Side-chain replacements in a nanobody against a bacterial glycoside hydrolase

The surface this nanobody covers on its target, a bacterial glycoside hydrolase family protein, is built from helices and loops, with hydrophobic side chains lying among polar and charged ones.

Target sequence: MGDSYTVAQCKDILGDSLKEFETGMRTCMKQPDQVPSGAYVAFLSFTYNVGTGALCKSTLTRKLNSGDVVGACNALPKWDKAAGIRLPDLTKRRTAERALCLNGIRT

Starting nanobody: EVQLVESGGGLVQPGGSLTLSCAASGFTVSSYIMAWYRQAPGKKRELVAFIFFDGSPTYMDSVKGRFTISRDNAKNSVYLQMNSLRAEDTAVYYCAALKYIDTVDSWGQGTLVTVSS

Predicted structure:
Amino acid sequence: MGDSYTVAQCKDILGDSLKEFETGMRTCMKQPDQVPSGAYVAFLSFTYNVGTGALCKSTLTRKLNSGDVVGACNALPKWDKAAGIRLPDLTKRRTAERALCLNGIRT
Amino acid sequence: EVQLVESGGGLVQPGGSLTLSCAASGFTVSSYIMAWYRQAPGKKRELVAFIFFDGSPTYMDSVKGRFTISRDNAKNSVYLQMNSLRAEDTAVYYCAALKYIDTVDSWGQGTLVTVSS
């Protein structure tokens, strides 16, 4: 009886989950602390959605690691499919992530 | 060993509701993209819904607004709430786990849903 998590424990679990994806993302970035903040948040949003494995193998990561941050942002819309099927909800999300990414470079 | 076990299928009248469950063992559901597929007699297996790593759901147009996919990490389980069922929803429903967004790594054995008057 009473084996459910408290509100504070649930918040810690959710924070720990996001930290795991951030840690994974950083392992495949050459200079993660040099990524502009808006681009960083966009890449983390992407990584949390599709997983660290997809991020690390992506064209996004290759372009980022070669110094092409704009190109990395522009690689996001290509990730609009799951199991070979284009999903409008993914298209919408990737478009928003790209916009956040590009706006973050300017500031 | 990796296993996905579906349950909750059955016979239901049009307009009715069912909740399908998928219990996972041998892995943690939050470490995979989880999905429901279905296969009607004589048809190809088709995607119904995904739930991504961050818990974001997405649905095929044919079920959007009627079906809800959800995940319970504490029970290591995935659910499909099916409302406003129609005859064309009759199919064997499969739970699937995807390590990458393009490839199903594991399938359940399926649970039959029959929608009939």

Residues are numbered sequentially along each chain, not by an antibody scheme. The binder's CDR2 lies across target Y48, N49, V50 and R93, its CDR3 reaches K57 and the loop from W79 to A83, and its framework meets I85. Every structure and binding outcome here is predicted, and none is measured. Each mutant is made from, and compared with, the parent sequence, meaning the best design so far. All replacements are in the binder.

Mutant 1. F53L, D54E and S56I alter CDR2, where F53 lies against target F21, N49, V50 and G51, D54 hydrogen-bonds to Y48 and N49 and forms a salt bridge with R93, and S56 hydrogen-bonds to R93. This mutant should bind far less avidly than the parent sequence. No reliable pose emerges. Isoleucine lacks serine's hydroxyl, but any of the three replacements could be responsible.

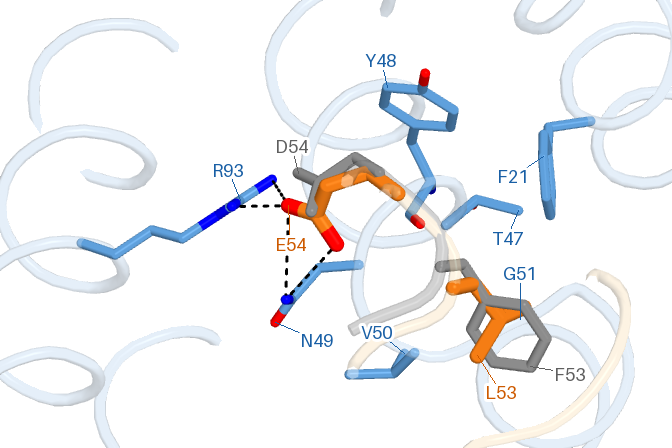
F53L and D54E near target F21, Y48, N49 and R93, with old side chains gray, new ones orange and target residues blue. These views use one predicted model apiece and draw its polar contacts as dashes; some don't hold up in repeat predictions, and the text doesn't count them.

Mutant 2. F52H replaces a CDR2 ring that rests against target N49, A82 and L90. It is worth a look, because on its own it is predicted to impair binding severely. The histidine cannot be placed with confidence, but a smaller, more polar ring plausibly suits the hydrophobic L90 poorly.

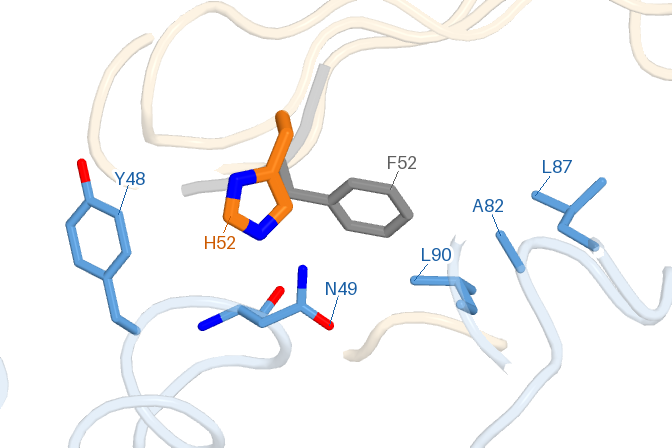
F52H beside target N49, A82 and L90.

Mutant 3. F52N and F53W change both of the rings that touch target N49. Here predicted binding suffers greatly. There is no trustworthy structure to inspect: asparagine may offer too little hydrophobic surface, tryptophan may be too bulky, or both.

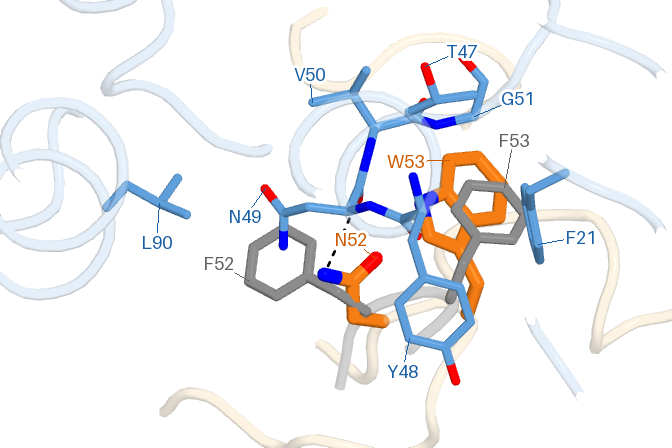
F52N and F53W near target F21, N49, V50 and L90.

Mutant 4. D102T changes a CDR3 residue that only grazes target A83. The resulting complex is predicted to be tighter than with the parent sequence, so D102T is carried forward. Threonine brushes target A83 and G84, too lightly to explain the gain. Removing a charge that has no partner on this loop may help.

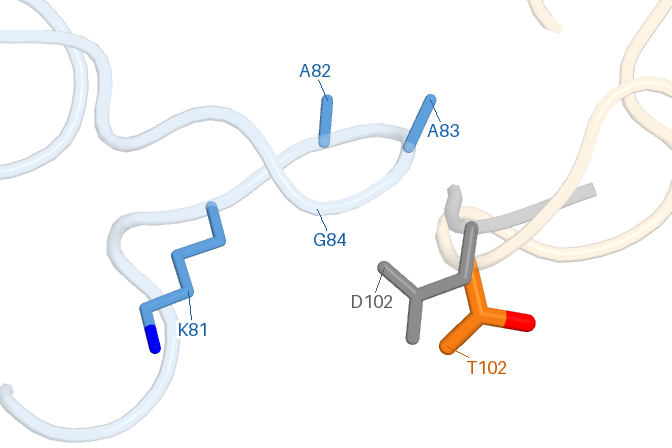
D102T beside the target loop from K81 to G84.

Mutant 5. F50Y adds a hydroxyl to a CDR2 ring lying on target A82 and L87, while D54E lengthens the acid paired with R93. Given these, the model expects greatly diminished binding. It finds no dependable pose, so a hydroxyl in hydrophobic surroundings and an overlong acid both remain possible causes.

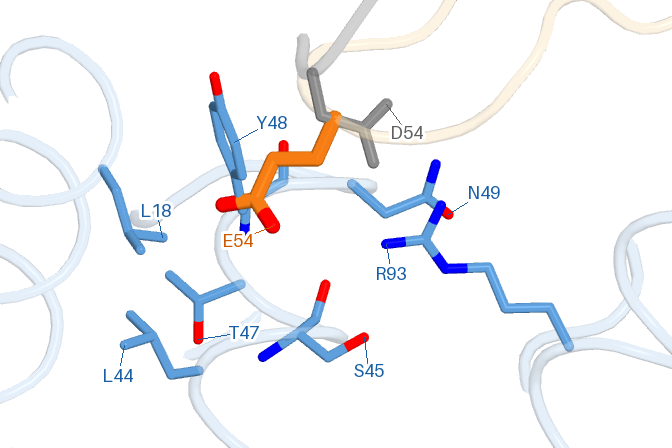
D54E laid onto the earlier design's pose, near target Y48, N49 and R93.

Mutant 6. F53L and D54E replace the ring covering target F21 and N49 to G51, and the acid bridging to R93. With these introduced, predicted affinity falls steeply. Glutamate keeps the aspartate's contacts, while leucine keeps the backbone hydrogen bond to N49 but rests only on F21 and V50. Elsewhere, binder F52 leaves target A82, and binder S56 and Y100 lose their hydrogen bonds to R93 and K57, respectively. The pair probably shifts how the whole nanobody sits.

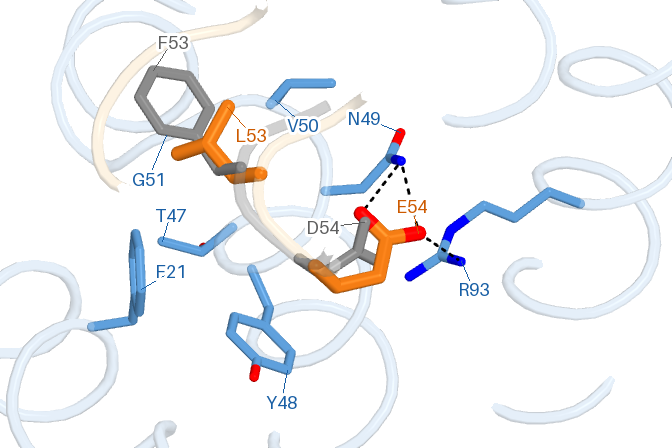
F53L and D54E among target F21, N49, V50 and R93.

Mutant 7. F50V shrinks the side chain on target A82 and L87, D54E extends the partner of R93, and I101T changes a CDR3 residue nestled among V50, W79, K81 and A82. The mutant is expected to bind much less avidly than the parent sequence. No credible pose is available to help separate the three effects.

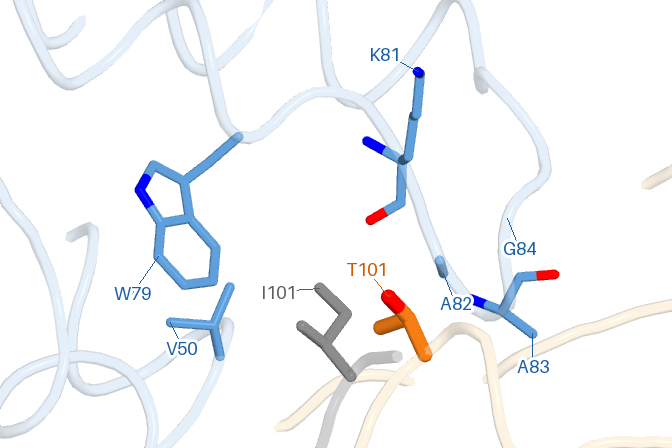
I101T laid onto the earlier design's pose, near target V50, W79, K81 and A82.

Mutant 8. F52Y adds a hydroxyl to the ring on target N49, A82 and L90, and F53R replaces the ring on F21 and V50. The pair deserves a look because it sharply impairs predicted binding. The new contacts are uncertain. A positive charge against F21 and V50 is a plausible cost, though neither replacement is isolated.

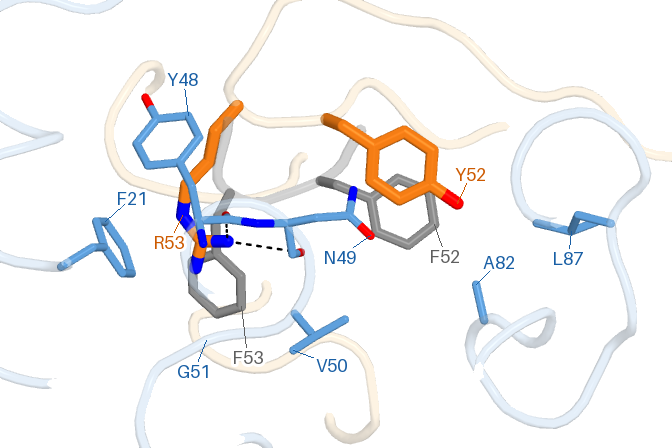
F52Y and F53R near target F21, N49, V50 and A82.

Mutant 9. T58M changes a CDR2 residue lying on target L87 and D89. Y100S removes a CDR3 ring that covers G53 and K57 and hydrogen-bonds to the latter. For this pair, modelled binding suffers badly. Methionine additionally reaches target L90, but serine makes no lasting contact, and binder D54 loses its hydrogen bond to N49. The added packing apparently cannot offset these losses.

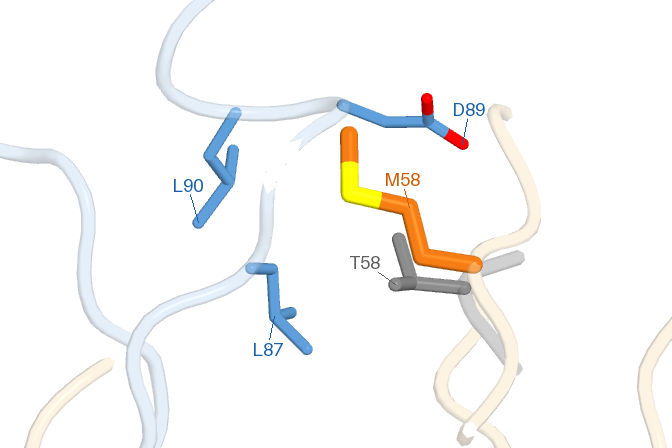
T58M beside target L87, D89 and L90.

Mutant 10. F53L trims the side chain on target F21 and V50, and D54W replaces the acid that engages N49 and R93. The complex is predicted to be far looser than with the parent sequence. No pose is convincing, but tryptophan cannot form the salt bridge and may crowd this polar spot, on top of any cost from leucine.

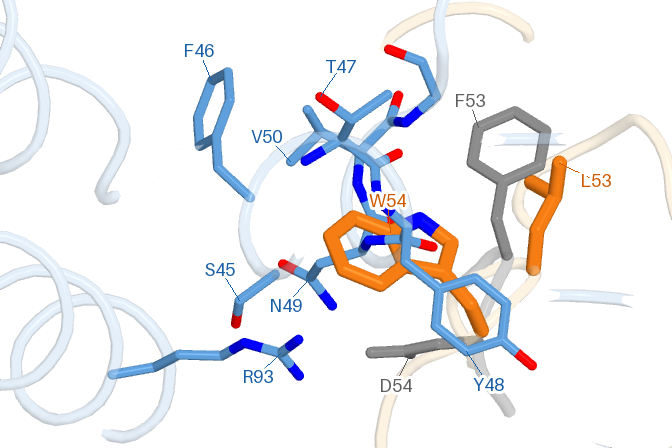
F53L and D54W laid onto the earlier design's pose, near target Y48, N49, V50 and R93.

Mutant 11. I33V shortens a CDR1 residue that skims target V50, F52Y modifies the ring on N49, A82 and L90, and I101T changes the residue against V50 and W79. Given all three, the model expects much weaker binding. It settles on no clear arrangement, leaving the cause unexplained.

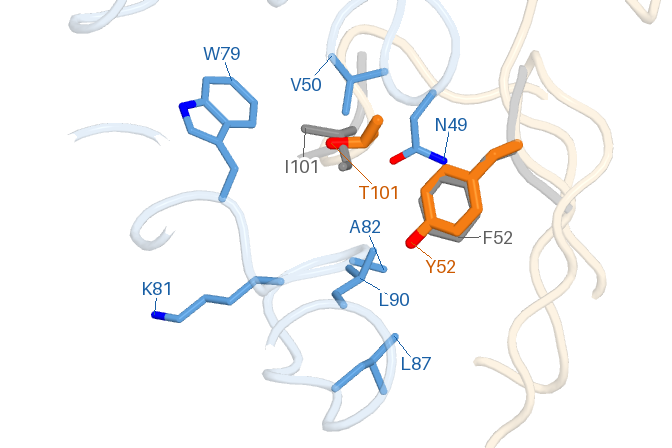
F52Y and I101T near target N49, V50, W79 and L90.

Mutant 12. T58S removes a methyl group from the residue on target L87 and D89, and T102G removes the side chain brushing A83 and G84. With both introduced, computed affinity drops sharply. Serine retains only glancing contact and glycine none that persists, while binder Y100 and I101 stop packing against target K57 and K81, respectively. Glycine's flexibility may unsettle CDR3.

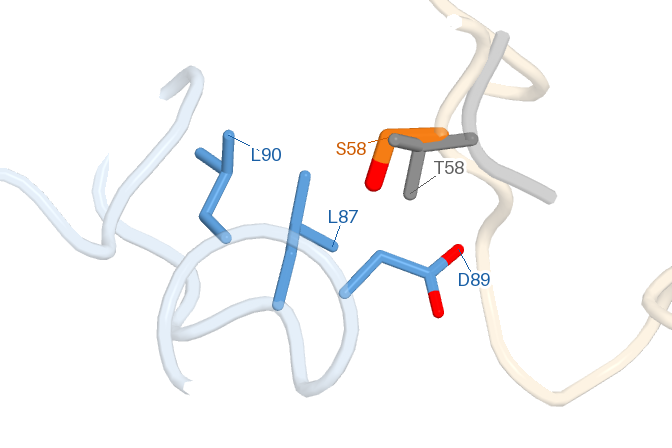
T58S beside target L87, D89 and L90.

Mutant 13. F50I replaces the ring on target A82 and L87, and T58S again trims the residue on L87 and D89. This mutant is predicted to bind more avidly than the parent sequence, and both replacements are kept. Isoleucine only skims the ring's former partners, but S58 now hydrogen-bonds to target D89. Binder S56 gains a hydrogen bond to N49, while binder Y100 loses its own to K57. The smaller side chains may let CDR2 settle into better polar contacts. The result also casts suspicion on T102G in the previous mutant.

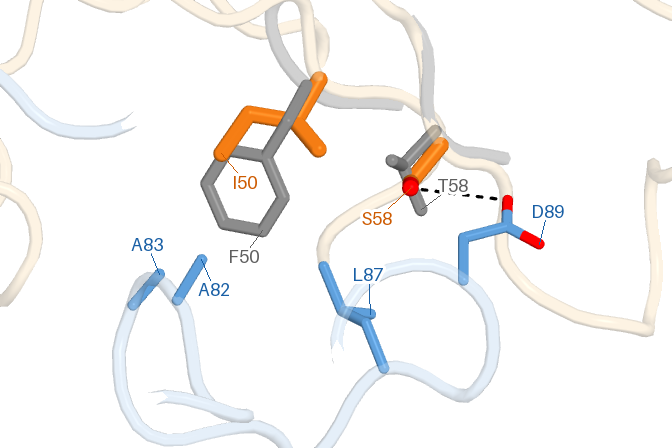
F50I and T58S near target A82, L87 and D89.

Mutant 14. I101D puts an acid in place of a residue that touches target V50, W79 and A82 and shares a backbone hydrogen bond with A83. It merits attention because it hardly moves predicted binding, and the parent sequence stays. Aspartate holds no stable contact, but binder T102 now rests on A82 and hydrogen-bonds to the A83 backbone. The neighbour seems to compensate.

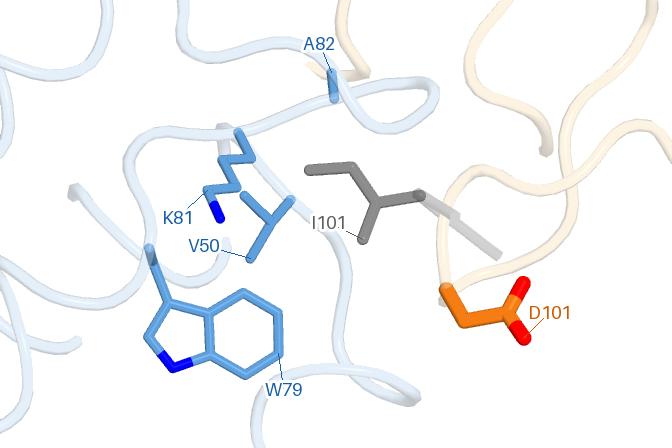
I101D near target V50, W79, K81 and A82.

Mutant 15. P57T changes a CDR2 proline in faint contact with target D89. Predicted binding is essentially unaffected, and the replacement is not kept. Threonine touches D89 just as faintly, suggesting a peripheral position. Binder L47 and F52 lose contact with target I85 and A82, respectively, at no evident cost.

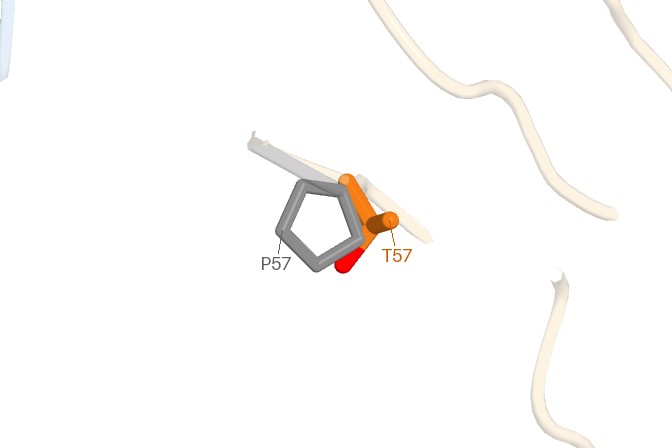
P57T, with no target residue close enough to be drawn.

Mutant 16. F52Q exchanges the ring on target N49, A82 and L90 for a flexible amide. The modelled complex is likely far looser than with the parent sequence. Glutamine touches and hydrogen-bonds to N49 but gives up A82 and L90. Binder S56 and S58 lose their bonds to N49 and D89, although S58 picks up L87. As with histidine, polar chemistry seems a poor substitute for a large ring reaching L90.

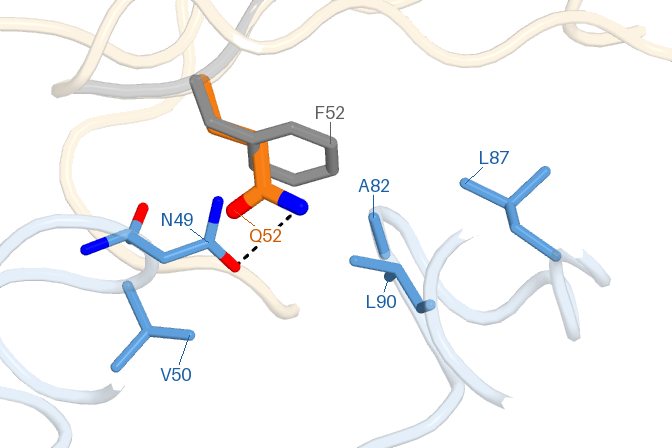
F52Q near target N49, A82 and L90.

Mutant 17. S56Q and S58Q enlarge the serines bonded to target N49 and D89, and Y100M replaces the ring over G53, A54 and K57. Given these, the model expects diminished binding. Q56 hydrogen-bonds to both N49 and R93, Q58 trades its hydrogen bond for packing against L87, D89 and L90, and M100 keeps G53 and A54 but loses K57. The lost interactions, or the cost of ordering longer side chains, may outweigh the new contacts.

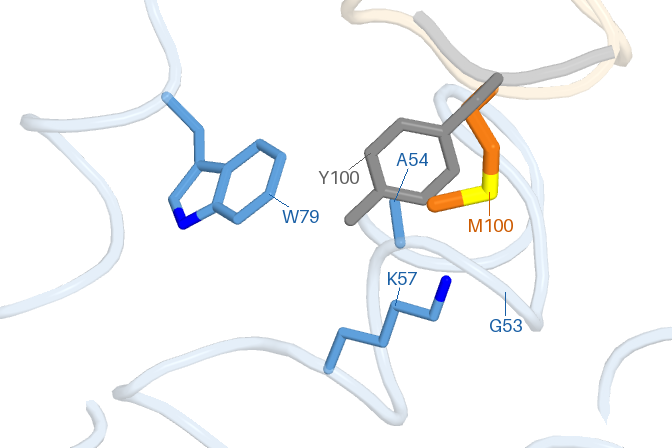
Y100M near target G53, A54 and K57.

Mutant 18. F52Y modifies the ring on target N49, A82 and L90, Y100D replaces the ring over G53, A54 and K57, and T103G changes a CDR3 residue with no persistent contact. With these introduced, predicted affinity rises, and all three are kept. Y52 retains N49 and L90, D100 rests on A54, and G103 grazes A83. Binder I101 gains a backbone hydrogen bond to target V50, binder F53 exchanges its N49 contacts for packing against Y48, and binder L47 moves from I85 to L87. CDR3 may reseat itself, with the new acid favoured by nearby K57, but no single replacement can be credited.

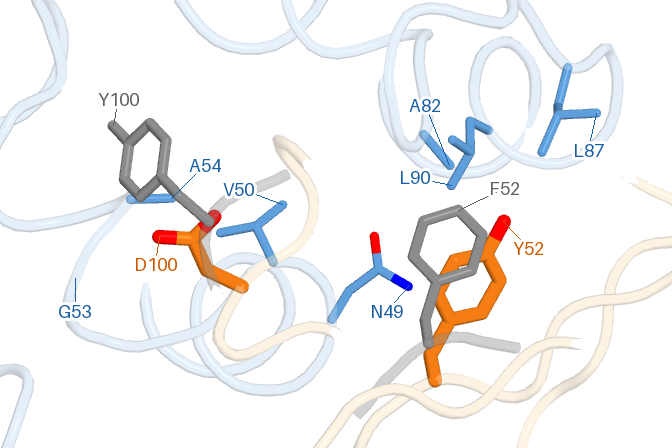
F52Y and Y100D near target N49, G53, A54 and L90.

Mutant 18 is the best design overall, carrying F50I, F52Y, T58S, Y100D, D102T and T103G. Its modelled interface is well defined, and it is predicted to bind far better than the starting nanobody.

Final sequence: EVQLVESGGGLVQPGGSLTLSCAASGFTVSSYIMAWYRQAPGKKRELVAIIYFDGSPSYMDSVKGRFTISRDNAKNSVYLQMNSLRAEDTAVYYCAALKDITGVDSWGQGTLVTVSS

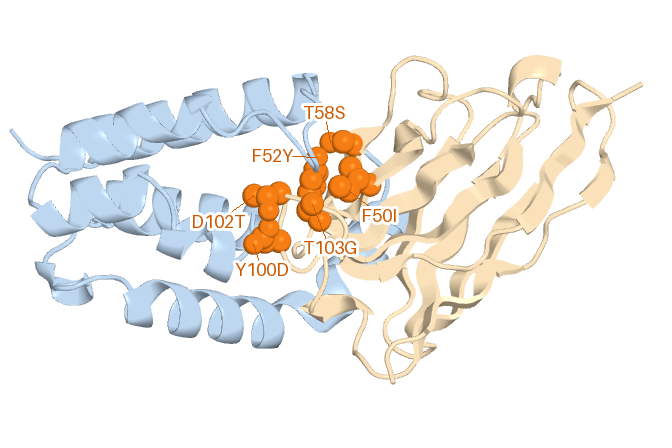
The final complex, with the target pale blue, the binder pale orange and side chains that differ from the start as orange spheres.

Against this target, the predictions favor a CDR2 that combines aromatic rings with short polar side chains. That means phenylalanine or tyrosine at 52 against target N49 and L90, phenylalanine at 53 over F21 and V50, and aspartate at 54 paired with R93. Serines at 56 and 58 supply hydrogen bonds to R93 and D89, with isoleucine at 50 accompanying S58. In CDR3, they favor threonine over aspartate at 102, and aspartate at 100 with glycine at 103 when Y52 is also present. I101 makes broad contact around target V50 and W79, although the loop can compensate for its replacement.

The clearest thing to avoid is a smaller, polar side chain at 52. Every mutant that changes 53 or 54, even by the conservative D54E, is also predicted to bind far worse, as are those with serine at 100 or glycine at 102. Those warnings are less certain, because each replacement is tested only alongside others.